# Mutations in a nanobody against a bacterial protein-tyrosine-phosphatase

Target phosphatase: MGKDLVGDCRVVDIHCHLLPDMDDGARSWEESLKMARIASESGINTVVATPHWIQGTVWEPNPDVVRKKVSELNELLCKNCIPLSVFPGMEIGISENVVELVSSGRVLTLAEGRYVLVEVPFFSLPVGIEEVVYRLVDRGFFPILAHPERSRDIQKNPKRICDLVDNGALIQITAGSLCGCFGGKAKKCALELIELDAVHIVASDAHSSDKRPPLLSKAMDIVKRIKGIEYTNRLLLNASRCLG

Starting nanobody: QVQLVESGGGPVEAGGSLRLSCAASGRIDDSYFMAWFRQAPGKEREFLSVLRWKGGLTSIADSVKGRFTMSRDPAKITVYLQMNGLKPEDTAVYYCAALSLYKYDVYGDIDDYLDWGQGTQVTVSS

Folding the sequences together gives this model.
Amino acid sequence: MGKDLVGDCRVVDIHCHLLPDMDDGARSWEESLKMARIASESGINTVVATPHWIQGTVWEPNPDVVRKKVSELNELLCKNCIPLSVFPGMEIGISENVVELVSSGRVLTLAEGRYVLVEVPFFSLPVGIEEVVYRLVDRGFFPILAHPERSRDIQKNPKRICDLVDNGALIQITAGSLCGCFGGKAKKCALELIELDAVHIVASDAHSSDKRPPLLSKAMDIVKRIKGIEYTNRLLLNASRCLG
Amino acid sequence: QVQLVESGGGPVEAGGSLRLSCAASGRIDDSYFMAWFRQAPGKEREFLSVLRWKGGLTSIADSVKGRFTMSRDPAKITVYLQMNGLKPEDTAVYYCAALSLYKYDVYGDIDDYLDWGQGTQVTVSS
């Protein structure tokens, strides 16, 4: 997977908690660097740093802090000769006012573009999620729904995601789900979403250098075996489009 | 670790109402979600509702929508499940659960990371 894909040089991980001391991800600059080295050595060229932003919780980071830490990380990567580029972003917890938060610049889009990474809760889809998707699209944004395969509602009925896709949502599944790391229900759901042609991006959602490292290759090998190289390359292209 | 104690269960006639309480001990803060589940005899646990401790965002399962309502009292560190229009099919053990944001993204099945109460029996007679 990694070497076969490196020929195109466009492996982008859009979902990674590698900034230090922002959330439940990296705990230090040392860990951030270890995560970056793991990502780079496995063939990832670019990462979007996506610390949690969840309204009403202890995780509501200031966008300027995120931008500054991304700048500092890129400087450290250069000093340590790690050939990885990092862009600012956020994983935004779904709420009724996400559109206002994005429009006002109180939260970050992926790479400061038009793609918005919105987190799907695991217990159930919140009432009004369809309206949130619609409003984001209406404002010219591309909403990416993160890891719906880990949601109980989607696990029970994966076809519910198709209505959201029809409304303009993009779907990101977590590499670890395909590999079985989040249990059999999440794995089964991720595979069902692939069969429905509802998946647009695979991302790591990495949180650490040891237990949840930023790796894509095993998951992408699974996708290639199931859907072939053309489909796999489409997933990679979709991720790279989030940069710009 | 959060300890949860449910109360308010018992027998009730069909069409009646009950209000379940779940008192939490330990630290509950902005990092927590609180949820209700139930388990009928011989069946798997069924999700009913969830809210974020701060912000009050609530989600409710389709099977009980319009009949059950979840709420909280921050001063008492307690969540409630108001159950109206009860049916014999609602007979089950009702469980309160809590989940910290810091356990949200660990490997494994998310249900394995919930802190569970011991449950309270609701029996709906015809």

The site consisted mostly of target loops, including Ile54 to Trp59, Pro121 to Val127, and Cys181 with Phe182. Nearby lay a charged cluster in which Arg150 and Arg212 sat close to Asp24, Glu119 and Asp205. Numbering is sequential along each chain and follows no antibody scheme. All structures and binding effects here are model predictions, not experimental findings.

Each mutant was built on, and compared with, the working design, meaning the best one up to that point.

## Lys54Arg + Ser59Ala

The predicted effect of Lys54Arg + Ser59Ala on binding was detrimental. In CDR2, Lys54 had rested against target Gly56, and Ser59 had hydrogen-bonded to target Ser124. Alanine cannot make that side-chain bond, but the mutant could not be placed reliably, so the cause remained open. Neither mutation was kept.

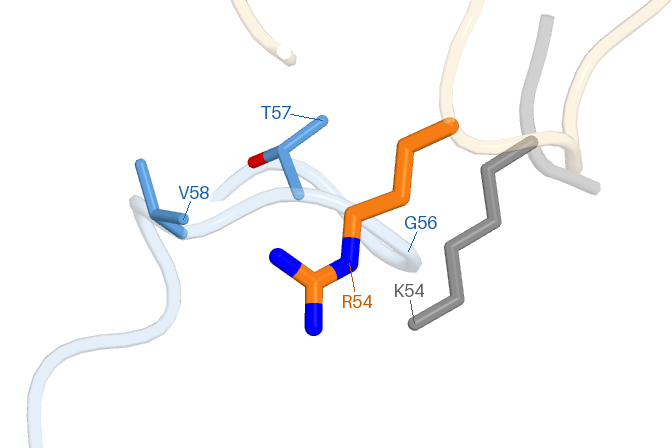
Lys54Arg near target Gly56, Thr57 and Val58, with the old side chain gray, the new one orange and target residues blue. In every panel, a dashed line is a polar contact in that particular model; the text follows the consensus of the predictions, so the two can differ.

## Arg52Phe

After Arg52Phe, the binder was predicted to bind much more tightly. Arg52 in CDR2 had touched target Ile54 and hydrogen-bonded to the backbone of target Gln55. Phenylalanine gave up that bond and lay against target Ile54 and Thr57, while binder Tyr104 and Val106 gained hydrogen bonds to the target. Removing a long, charged side chain from this uncharged patch may have helped. The mutant became the working design.

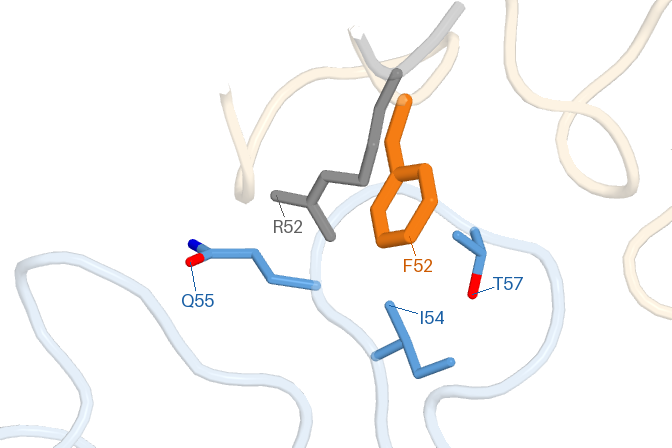
Arg52Phe beside target Ile54, Gln55 and Thr57.

## Tyr107Arg

Tyr107Arg left predicted affinity far below that of the working design. Tyr107 in CDR3 had nestled among target Cys181, Phe182, Lys211 and Arg212, hydrogen-bonding to the Lys211 backbone. No dependable placement emerged for the mutant, and it was dropped. A positive charge plausibly suited neither the nonpolar pair nor the basic one.

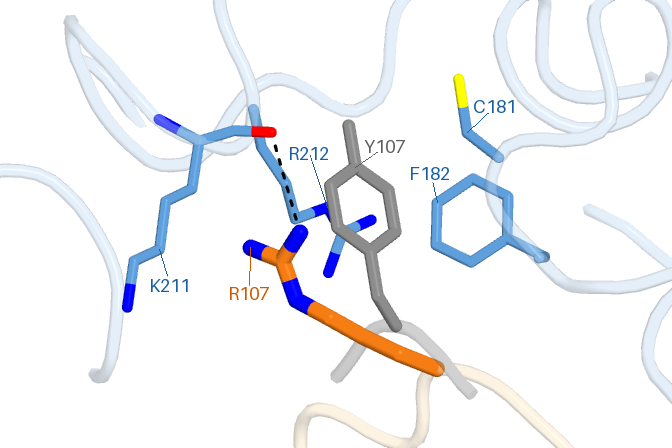
Tyr107Arg among target Cys181, Phe182, Lys211 and Arg212.

## Leu101Phe

The computed effect of Leu101Phe was strongly detrimental. Both side chains at this CDR3 position contacted target Thr57 and Trp59, but with phenylalanine, binder Tyr104 and Val106 lost their hydrogen bonds to target Phe122 and Arg150. The larger ring may have nudged the loop out of place. Leucine stayed.

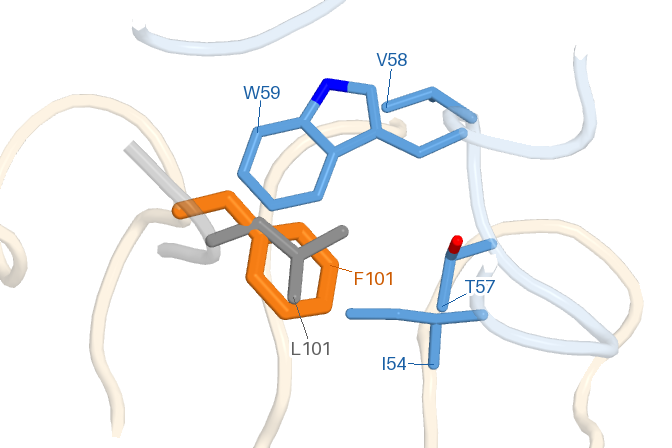
Leu101Phe beside target Ile54, Thr57, Val58 and Trp59.

## Asp30Asn + Lys54Gly

After Asp30Asn + Lys54Gly, tighter binding was expected. In CDR1, Asn30 kept the aspartate's contact with target Thr57 and its backbone bond to target Val58, though it no longer packed against Val58. Gly54 only grazed target Gly56, where the lysine had rested. Both mutations removed a charge beside a neutral loop, a possible benefit that could not be assigned to either alone. Both were carried forward.

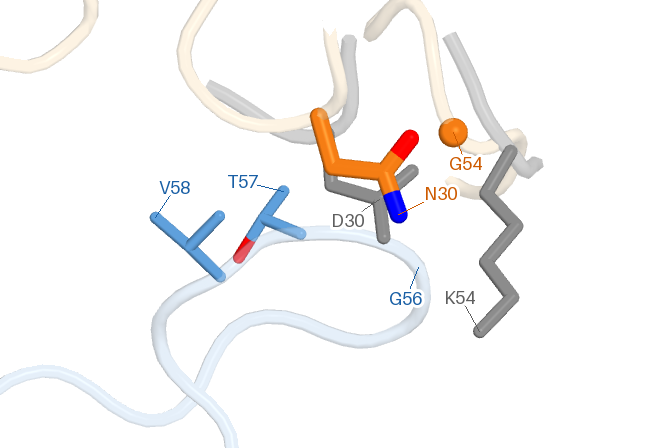
Asp30Asn + Lys54Gly along target Gly56, Thr57 and Val58.

## Phe33Tyr + Leu101Asn

With Phe33Tyr + Leu101Asn, modelled affinity fell sharply, and the binder shifted on the target. Tyr33 in CDR1 kept the phenylalanine's contact with target Phe123, reached Pro121 and bonded to the Ser124 backbone. Asn101 left target Thr57 and Trp59 for Pro121 and Phe122, while binder Asn30 and Ser31 lost hold of target Thr57 and Val58. The new contacts apparently did not make up for releasing that loop. The pair was discarded.

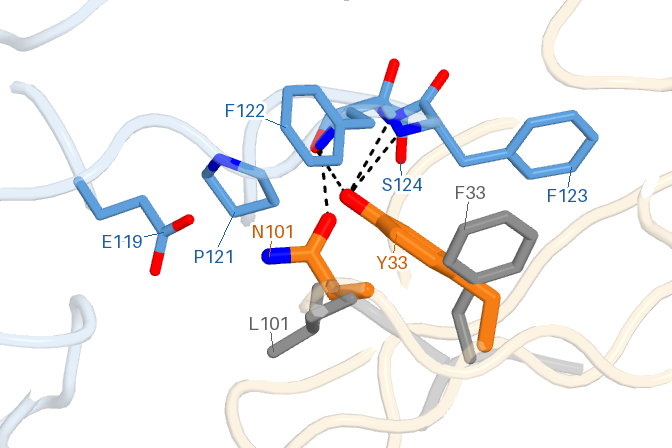
Phe33Tyr + Leu101Asn near target Glu119 and Pro121 to Ser124, with the old binder superimposed on the new pose.

## Tyr107Met + Tyr113Asn

The predicted effect of Tyr107Met + Tyr113Asn was favorable. Met107 retained contact with target Cys181, Phe182, Lys211 and Arg212, losing the hydrogen bond to Lys211. A flexible, uncharged chain seemed able to fill this space without a ring. Position 113, also in CDR3, had no lasting target contact before or after, though its share of the gain was unknown. Both entered the working design.

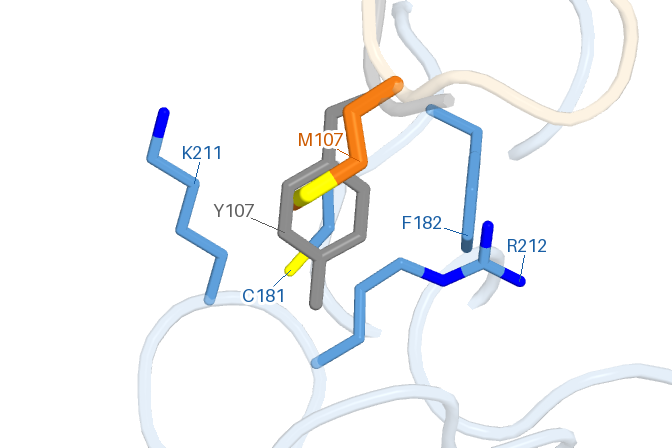
Tyr107Met among target Cys181, Phe182, Lys211 and Arg212.

## Phe52Ser

After Phe52Ser, the binder was expected to bind about as before. Serine traded contact with target Ile54 for contact with Gly56 and a hydrogen bond to the Gln55 backbone, while binder Phe33 took up Ile54. This suggested that the earlier gain owed more to losing arginine than to adding a ring. Phe52 was retained.

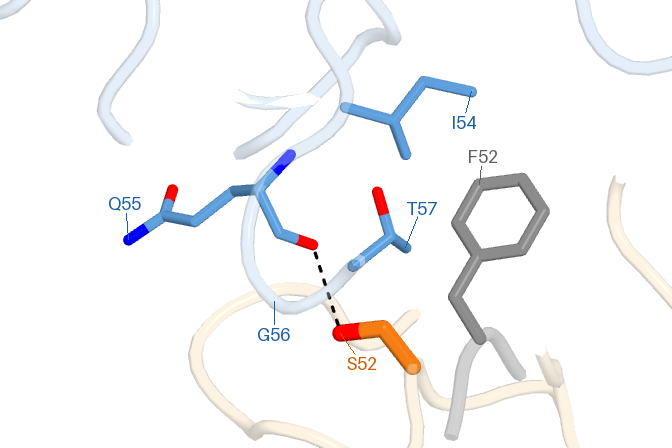
Phe52Ser beside target Ile54, Gln55, Gly56 and Thr57.

## Ser59Phe

Ser59Phe roughly preserved the working design's predicted affinity. The serine's hydrogen bond to the target Ser124 backbone gave way to nonpolar contacts with target Ile94, Pro121 and Pro126. Binder Leu57 meanwhile lost Ile94, Glu96 and Pro126, so the ring may mostly have taken over its neighbor's role. It was not adopted.

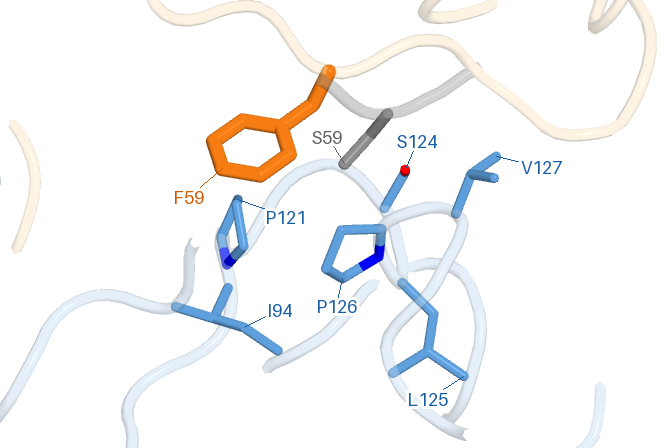
Ser59Phe near target Ile94, Pro121, Ser124 and Pro126.

## Thr58Ile + Asp105Pro

The modelled effect of Thr58Ile + Asp105Pro was highly detrimental. Asp105 in CDR3 had formed salt bridges with target Arg150 and Arg212 and a hydrogen bond with His207, despite the acidic residues nearby. Proline touched target Asp24 and His207 and kept a backbone bond to Arg212, but had no charge to offer. In CDR2, Ile58 lost the threonine's backbone bond to target Val127. The missing salt bridges were the likelier cause, although the pairing left that unproven. Neither mutation was kept.

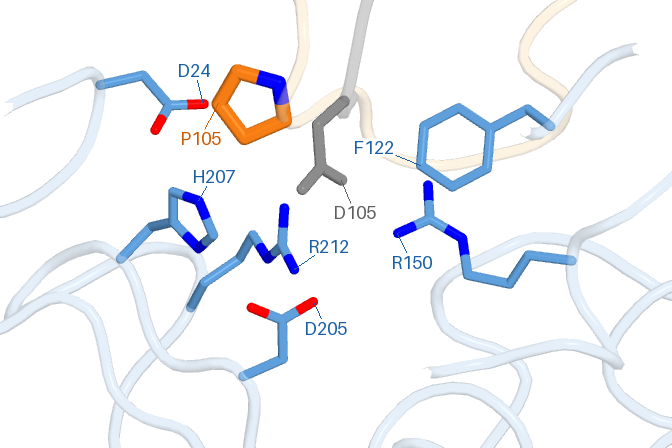
Asp105Pro among target Asp24, Arg150, Asp205, His207 and Arg212.

## Tyr104Ser

After Tyr104Ser, much looser binding was predicted. Tyr104 in CDR3 had lain against target Phe122 and Phe123 and hydrogen-bonded to the Phe122 backbone. Serine merely brushed target Phe122 and Arg150, and several CDR1 and CDR2 contacts also vanished. It was probably too small to cover the aromatic pair, and tyrosine stayed.

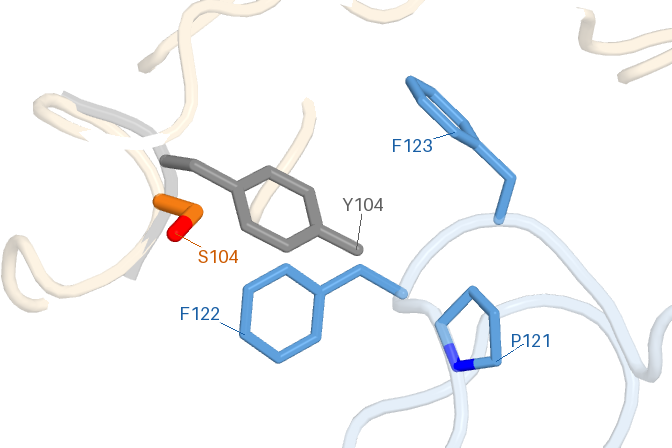
Tyr104Ser beside target Pro121, Phe122 and Phe123.

## Ser59Asn

With Ser59Asn, computed affinity stayed near that of the working design. Asparagine kept the bond to the target Ser124 backbone, added another to that residue and touched target Pro126. The extra bond may only have repaid the cost of displacing water from an amide. Ser59 remained.

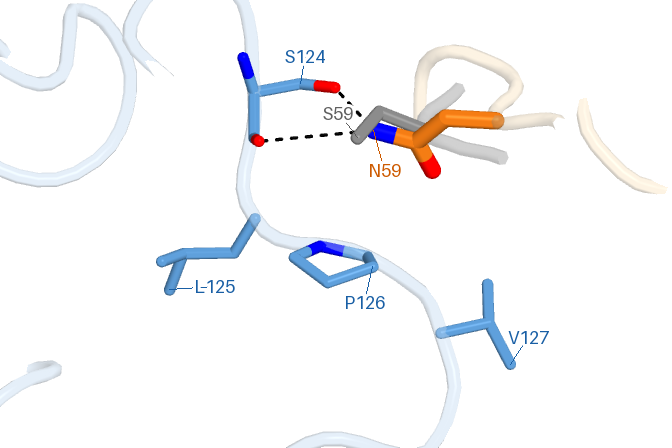
Ser59Asn beside target Ser124, Leu125, Pro126 and Val127.

## Gly54Thr + Val106Gln

The predicted effect of Gly54Thr + Val106Gln was unfavorable. In the working design, Gly54 had formed a backbone bond with target Gly56, and Val106 in CDR3 had formed one with target Arg150. Both replacements lost these bonds and scarcely met the target. Either might have disturbed its loop's shape, and both were dropped.

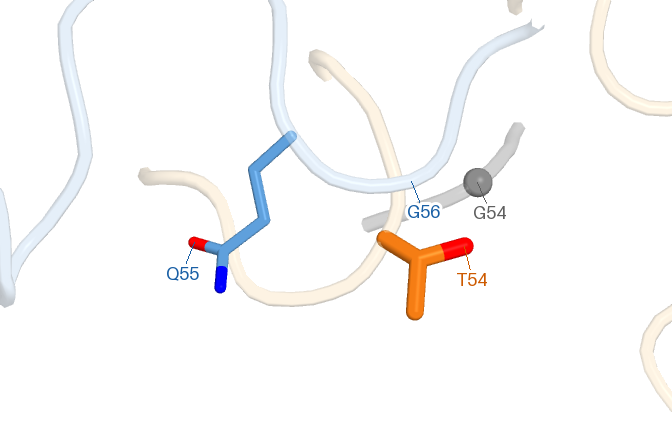
Gly54Thr beside target Gln55 and Gly56.

## Phe33Ile

After Phe33Ile, the binder was predicted to bind more tightly. Phe33 had touched target Phe123, whereas isoleucine made no persistent target contact. Binder Lys65 regained target Val127, but binder Leu57 lost target Ile94, Ser95 and Glu96. These contacts did not explain the improvement. The mutation was kept.

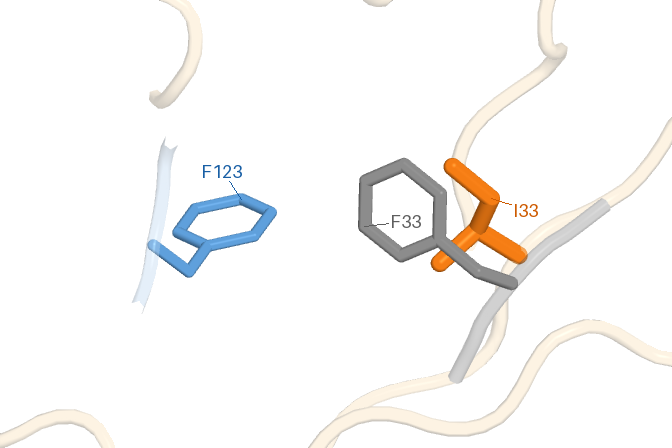
Phe33Ile near target Phe123.

## The final design and what the target favored

The best design carried Asp30Asn + Phe33Ile + Arg52Phe + Lys54Gly + Tyr107Met + Tyr113Asn. It was predicted to bind far better than the starting nanobody, with a confidently modelled interface.

Final nanobody: QVQLVESGGGPVEAGGSLRLSCAASGRIDNSYIMAWFRQAPGKEREFLSVLFWGGGLTSIADSVKGRFTMSRDPAKITVYLQMNGLKPEDTAVYYCAALSLYKYDVMGDIDDNLDWGQGTQVTVSS

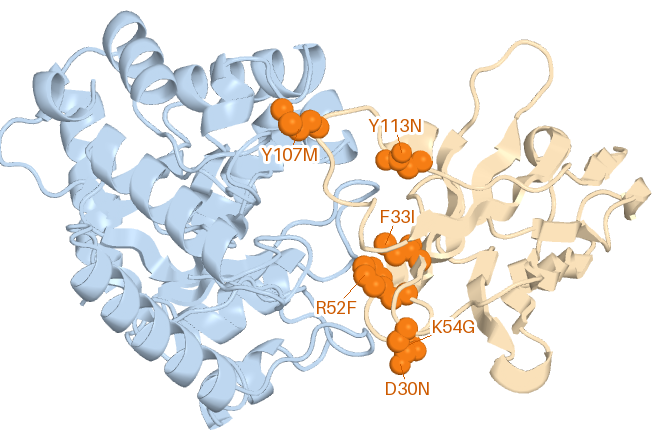
The final complex, with the target pale blue, the binder pale orange and side chains that differ from the start as orange spheres.

The predictions favored an interface built around CDR3: tyrosine at 104 against target Phe122 and Phe123, leucine at 101 against target Thr57 and Trp59, and probably aspartate at 105 between target Arg150 and Arg212. Position 107 suited a sizeable uncharged side chain such as methionine or tyrosine. Binder Phe37, Phe47 and Ile110 also covered target Phe123, and binder Asp109 and Asp111 paired with target Arg152, though none of these was varied.

Along the target's Ile54 to Val58 stretch, the models preferred neutral binder residues: phenylalanine or serine at 52, and asparagine at 30 together with glycine at 54. Binder position 59 accepted serine, asparagine or phenylalanine, and isoleucine outperformed phenylalanine at 33. The predictions argued against arginine at 52 or 107, a bulky ring at 101 and a small side chain at 104.